# Mutating a minibinder against a 2-oxoglutarate dehydrogenase E1 domain protein

The target is a bacterial 2-oxoglutarate dehydrogenase E1 component/KDG C-terminal domain-containing protein.

Target sequence: MAPKSLLRKEAVFSPARALAEGRWQPVLPDTDADPAAVTRLVLCSGKFYYDLVESEHRTKHPETAVARVEQLYPLPVRELRAVVESYPNLTQIVWAQEEPKNSGAWEYIGWRLRKLVEGKIPVDYVGRRRSGSAAEGSKNAHIKNQSLIVDYAFGWQFGK

Starting binder sequence: DEEEEEREIRRLKRESNELIDEILKAKGLDIYVEIGPANWSLSRIIDYYENLLEALEEVKAAQ

Computed backbone of the complex, before any changes:
């Protein structure tokens, strides 16, 4: 089933809970990654974060950090820049979403991310193709495409 | 000429993204990928583009 919400229980997963407990963070950094080892930063929002961090790729790819943007509007530019700059060997940023390009946050954040890094670091995108082409009756295709988005976020390359 | 080289890099970035989408469609994968190369040399984007052409040919040959 697609909704993997809260497969891992942590004390503060949501903005509302974090705000109530005084621990609000506009960007949730990756506390498990060794900053010096990271070359790829995956950014995401919402519950798709759990698909990424609970993937088998998580332990297989120590070069990939996963951070969640909790606050999209107004964009937390200072906090995003701090996360990006915390990785001295970073060579790539990937925005990953489960929504089609025009139905998720990429339409808002994509240009802003590229501007934030001033063209110094590639900012790549992965998500579902424009909605409506994958019929409801193709649940296997939905599951496969969800998994493929995660694969791309962790560095899968075409035809390889 | 630096201006012409930058224009060619921009063209190859756009064409690479079109090839990526064509490969994914040919494989029947309902996802979209877009690269945003930064500070890539002309030779690097040419190599990337040529690798995509080869990948597309492999996908078509497998059908």
């Amino acid at each position: 089933m697609a909704p993997k919400s809260l497969l891992r229980k942590e004390a503060v997963f949501s903005p509302a809970r974090a705000l109530a407990e005084g621990r609000w963070q506009p960007v949730l950094p990756d506390t498990d990654a060794d900053p010096a080892a990271v070359t790829r930063l995956v950014l995401c929002s919402g519950k798709f974060y759990y698909d990424l961090v609970e993937s088998e790729h998580r332990t297989k790819h120590p070069e990939t950090a996963v951070a969640r943007v909790e606050q999209l509007y107004p964009l937390p530019v200072r906090e995003l820049r701090a996360v990006v700059e915390s990785y001295p060997n970073l060579t790539q940023i990937v925005w990953a979403q489960e929504e089609p390009k025009n139905s998720g946050a990429w339409e808002y954040i994509g240009w802003r991310l590229r501007k934030l890094v001033e063209g110094k670091i590639p900012v790549d995108y992965v998500g579902r193709r424009r909605s409506g082409s994958a019929a409801e009756g193709s649940k296997n295709a939905h599951i496969k495409n969800q998994s493929l988005i995660v694969d791309y976020a962790f560095g899968w390359q075409f035809g390889k | 000429d630096e201006e012409e080289e930058e224009r060619e890099i921009r063209r190859l970035k756009r064409e690479s993204n079109e090839l990526i989408d064509e490969i994914l469609k040919a494989k029947g994968l309902d996802i979209y990928v877009e690269i945003g190369p930064a500070n890539w040399s002309l030779s690097r984007i040419i190599d990337y583009y040529e690798n995509l052409l080869e990948a597309l040919e492999e996908v078509k040959a497998a059908q």

All structures and effects on binding described here are computed rather than measured.

## I to Y at position 20, P to D at 37, L to I at 52

Together, these binder mutations are predicted to be strongly deleterious. In the parent sequence, I20 and L52 rest against target F158. Reshaping both may spoil that hydrophobic fit, but the design cannot be placed reliably on the target.

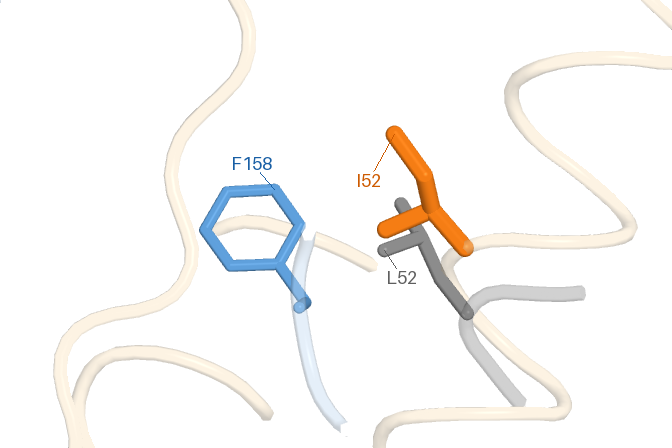
L to I at position 52, overlaid on the parent pose near target F158, with the old side chain gray, the new orange and the target blue. Only one of the repeated predictions is pictured each time, with dashes for its possible hydrogen bonds; the discussion ignores those that don't recur across predictions.

## I to H at position 20, K to E at 25, K to L at 27

The predicted effect is strongly deleterious. Binder H20 gains a hydrogen bond to target Y152, and L27 meets target F158. However, position 25 leaves target R129, and binder I35 and A38 lose packing, which may outweigh the gains.

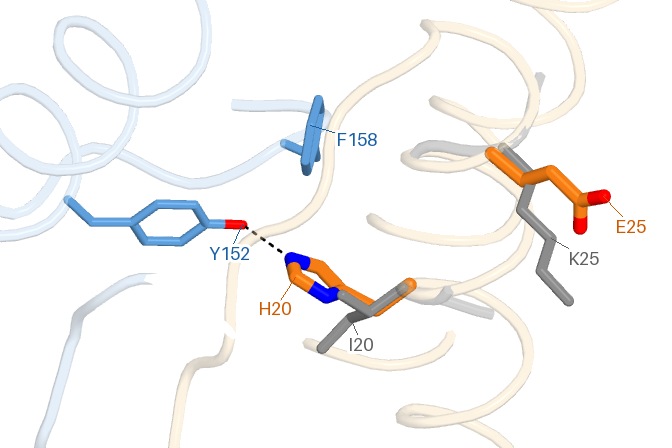
I to H at position 20 and K to E at 25, overlaid in the new pose near target Y152 and F158.

## L to M at position 29, E to A at 34, A to Q at 38

This combination is predicted to be highly deleterious. No dependable complex emerges, but alanine cannot keep the salt bridges from binder E34 to target K101 and R114, a plausible cost.

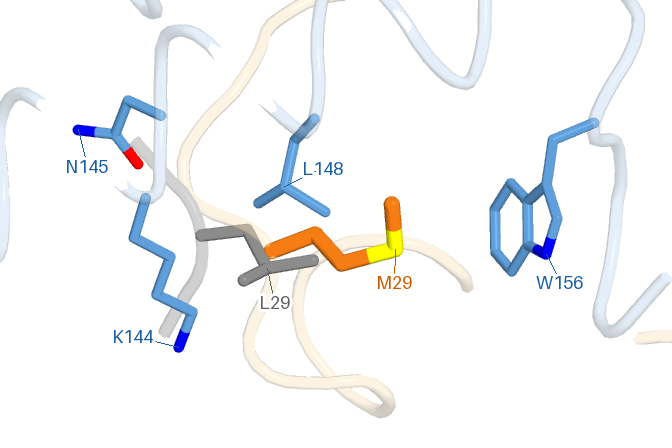
L to M at position 29, near target L148 and W156.

## L to D at position 29, I to V at 31, Y to Q at 32

A large deleterious effect is predicted, and the binding mode is uncertain. Binder L29 and I31 originally cover target L148, while Y32 lies against target K101 and Y125. Smaller or more polar replacements probably cover these surfaces poorly.

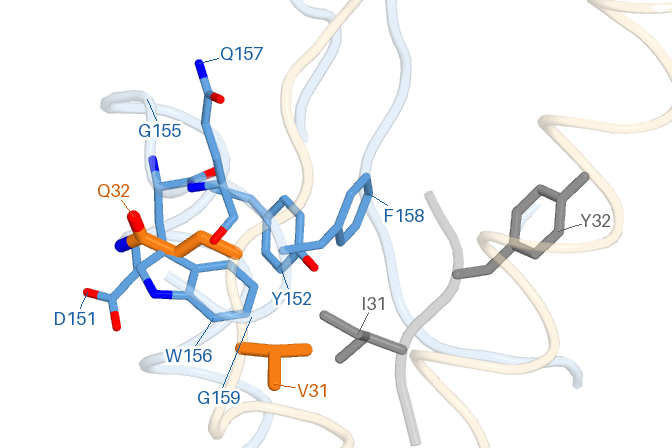
I to V at position 31 and Y to Q at 32, overlaid on the parent pose, with target Y152 and W156.

## K to I at position 25, D to R at 47, A to L at 55

These mutations are predicted to be beneficial. Binder I25 keeps contact with target R129 without lysine's like charge, and L55 reaches the ring of target F158. Either could explain the gain, while binder R47 makes no lasting contact. All three enter the parent sequence.

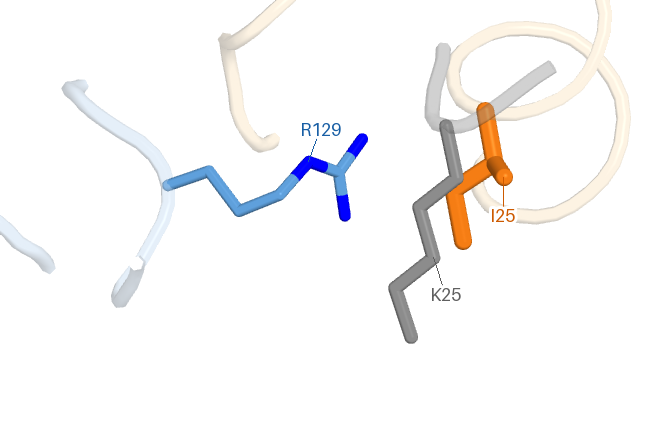
K to I at position 25, beside target R129.

## I to L at position 25, V to I at 33, I to M at 35

Though conservative, the set is predicted to be strongly deleterious. Binder L25 and I33 keep their partners, but M35 loosens from target D124, and L29 loses target W156. These modest shifts do not fully explain the drop.

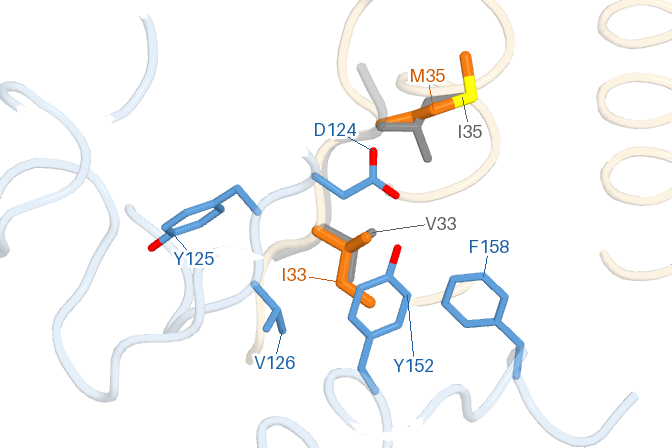
V to I at position 33 and I to M at 35, near target D124, V126 and Y152.

## I to E at position 25, E to M at 34, A to I at 38

The prediction is sharply deleterious. Binder M34 keeps its backbone pairing but trades both salt bridges for contact with target W106, probably a poor exchange. Binder positions 25 and 38 also lose most of their packing.

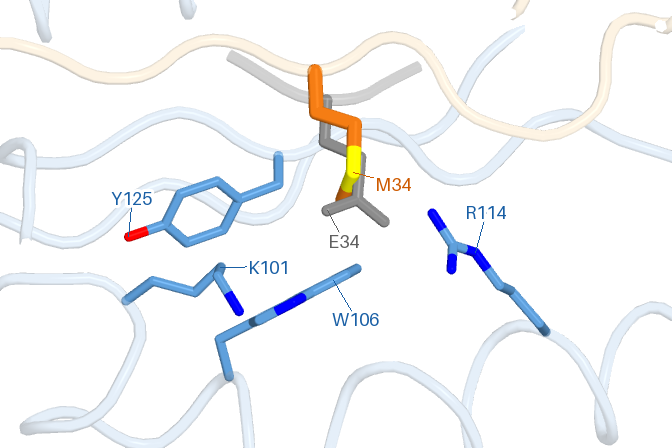
E to M at position 34, among target K101, W106 and R114.

## L to A at position 29, N to G at 39, R to D at 44

Here the predicted effect is beneficial. Binder A29 gives up most of leucine's contacts, yet L24 now reaches target W156, and D30 and I31 engage target N145. The smaller residue may let its neighbours settle closer. Binder G39 bonds to target G119 through its backbone, while D44 has no steady partner. This design becomes the parent sequence.

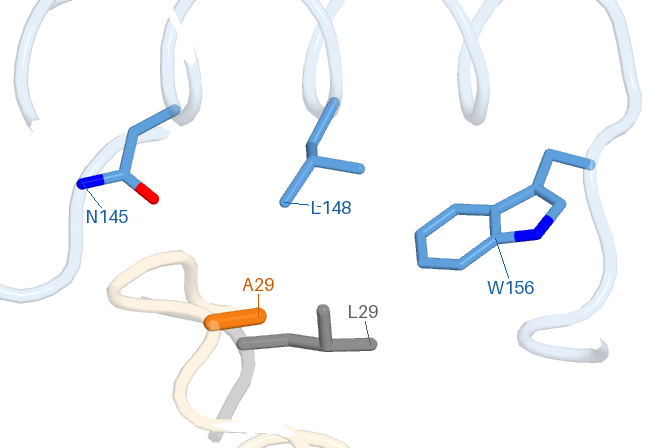
L to A at position 29, near target N145, L148 and W156.

## K to E at position 27, D to E at 30, E to M at 34

These changes are predicted to be very deleterious. Binder E27 loses target W156, and E30, though still acidic, loses the salt bridge to target R129 and the bond to N145. Binder M34 again forfeits its salt bridges, so lost charge pairing probably contributes.

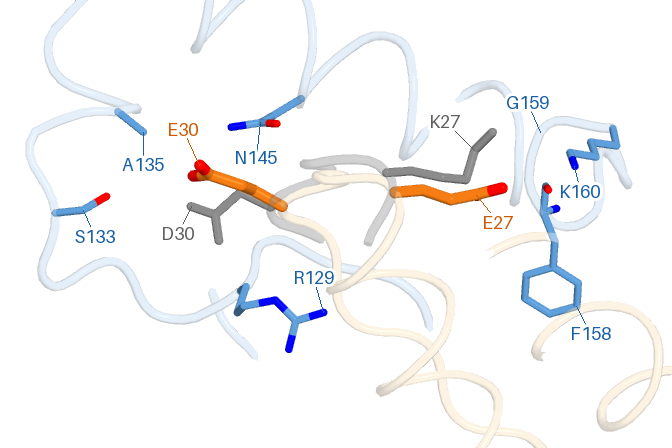
K to E at position 27 and D to E at 30, with target R129, N145 and F158.

## Y to F at position 32, E to H at 34, G to Q at 36

The computed outcome is strongly deleterious. Binder F32 preserves tyrosine's contacts, and Q36 still bonds to target D124. Likelier causes are that H34 forms no salt bridges and binder G39 loses its bond to target G119.

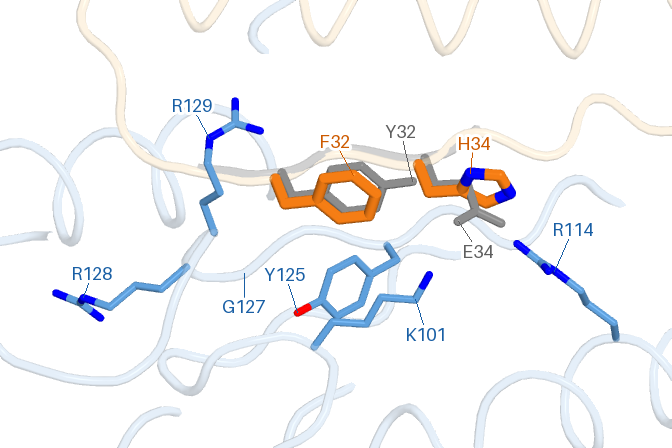
Y to F at position 32 and E to H at 34, near target K101, R114 and Y125.

## I to L at position 23, K to E at 27, P to L at 37

This trio is predicted to be highly deleterious. Binder L23 and E27 gain contact with target F158 as V33 loses it, while positions 27 and 37 release target W156 and R114, respectively. The new packing apparently fails to compensate.

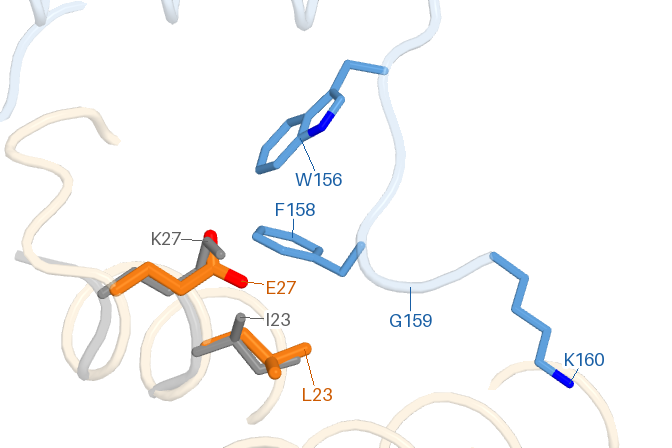
I to L at position 23 and K to E at 27, near target W156 and F158.

## D to G at position 30, I to V at 35, P to V at 37

A beneficial effect is predicted. Binder G30 retains backbone bonds to target R129 and N145, and V35 still meets target D124. Yet position 30 loses its salt bridge, and binder E34 and V37 lose target R114, so the contacts do not explain the gain. All three mutations carry forward.

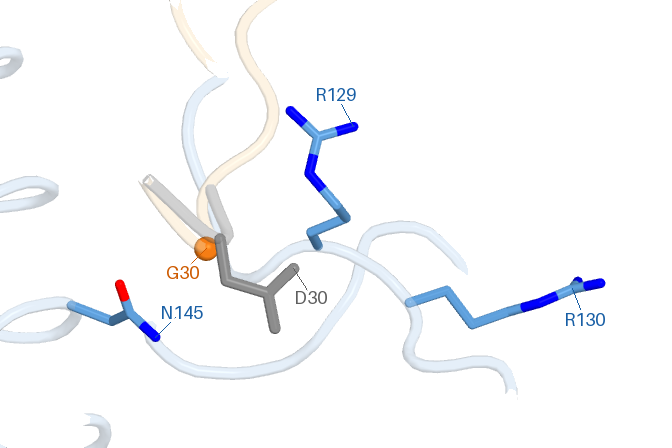
D to G at position 30, near target R129 and N145.

## D to F at position 21, Y to D at 32, A to K at 38

The mutations are predicted to be strongly deleterious. Binder D32 gains a salt bridge to target K101, but F21 loses one to target R129. The binder also shifts, breaking the contacts of L24 and K27 with target W156, which likely adds to the cost.

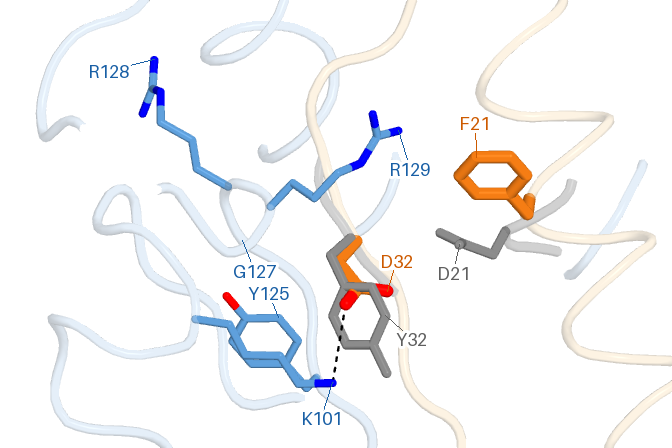
D to F at position 21 and Y to D at 32, with target K101, Y125 and R129.

## I to E at position 31, Y to E at 32, G to A at 36

The expected effect is severely deleterious, with no trustworthy placement. In the parent sequence, I31 nestles against target L148 and I149, a nonpolar patch where glutamate would probably be costly to bury.

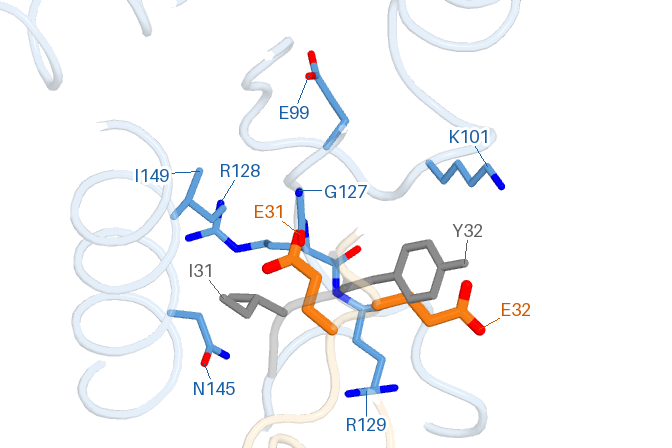
I to E at position 31 and Y to E at 32, overlaid on the parent pose near target K101 and I149.

## I to K at position 25, A to V at 29, L to E at 55

This set is predicted to be deleterious. Binder V29 gains contact with target L148, but K25 returns a positive charge beside target R129, and E55 exchanges packing against target F158 for a hydrogen bond to G159. The result is consistent with positions 25 and 55 favoring their earlier nonpolar residues.

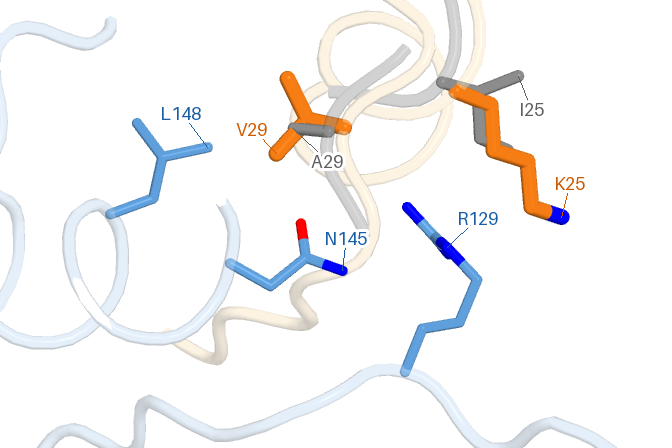
I to K at position 25 and A to V at 29, near target R129 and L148.

## D to E at position 21, G to L at 30, Y to M at 32

A strongly deleterious result is predicted. Binder D21 and G30 both hold target R129 in the parent sequence. Longer side chains there, or losing the ring at 32, may disturb the fit, but the new arrangement is too uncertain to tell.

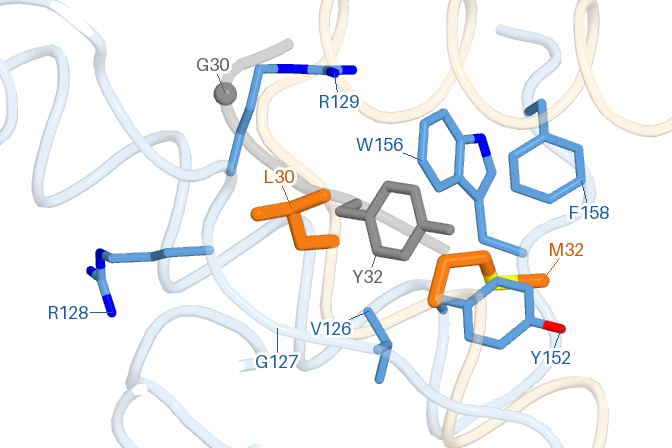
G to L at position 30 and Y to M at 32, overlaid on the parent pose near target G127 and R129.

## K to L at position 27, I to V at 31, L to Q at 52

These mutations are predicted to be highly deleterious, and the complex is unresolved. Shortening binder I31 may weaken packing against the target helix, while replacing K27 may remove its hydrogen bond to target G159.

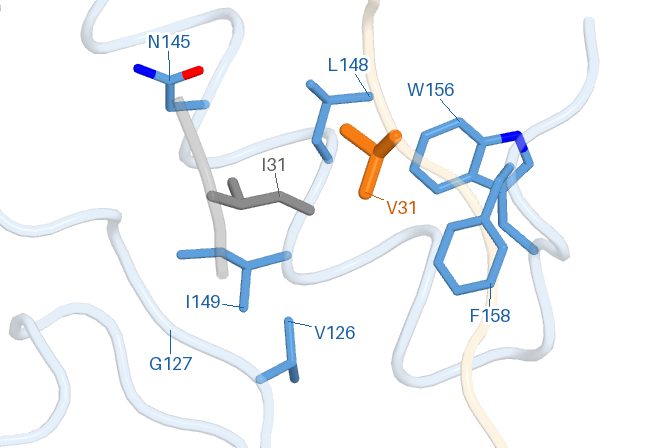
I to V at position 31, overlaid on the parent pose near target L148 and I149.

## A to P at position 29, Y to F at 32, G to E at 36

The combined prediction is strongly deleterious, without a reliable bound structure. Binder F32 keeps its contacts in an earlier design, so adding proline or removing glycine may instead strain the loops flanking the binder's strand.

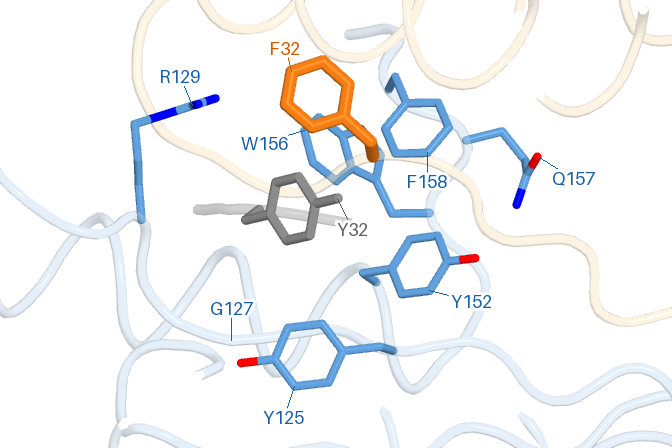
Y to F at position 32, overlaid on the parent pose near target Y125 and R129.

## What the target wants from a binder

The best design carries I25, A29, G30, V35, V37, G39, D44, R47 and L55, which together are predicted to be strongly beneficial relative to the start. Its interface is modelled with confidence.

Final sequence: DEEEEEREIRRLKRESNELIDEILIAKGAGIYVEVGVAGWSLSDIIRYYENLLELLEEVKAAQ

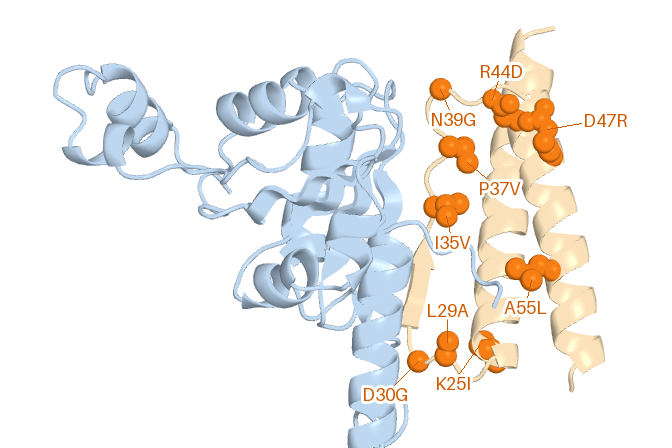
The final complex, with the target pale blue, the binder pale orange and mutated side chains as orange spheres.

The predictions favor a binder whose residues 30 to 36 form backbone hydrogen bonds along target D124 to R129. Within that segment, they favor isoleucine at 31 against target L148 and I149, tyrosine at 32 against target Y125, valine at 33 against target V126 and Y152, and glutamate at 34 paired with target K101. Small residues suit binder loop positions 29, 30, 36 and 38.

On the binder's helices, the predictions favor nonpolar I20, L24 and L55, along with K27, around target W156 and F158, and acidic D21 with uncharged I25 beside target R129. They disfavor charge at binder positions 25, 31, 32 or 55, shortening I31, replacing E34, and enlarging G36 or A38. Because every design changes several residues at once, each single-position preference remains an inference.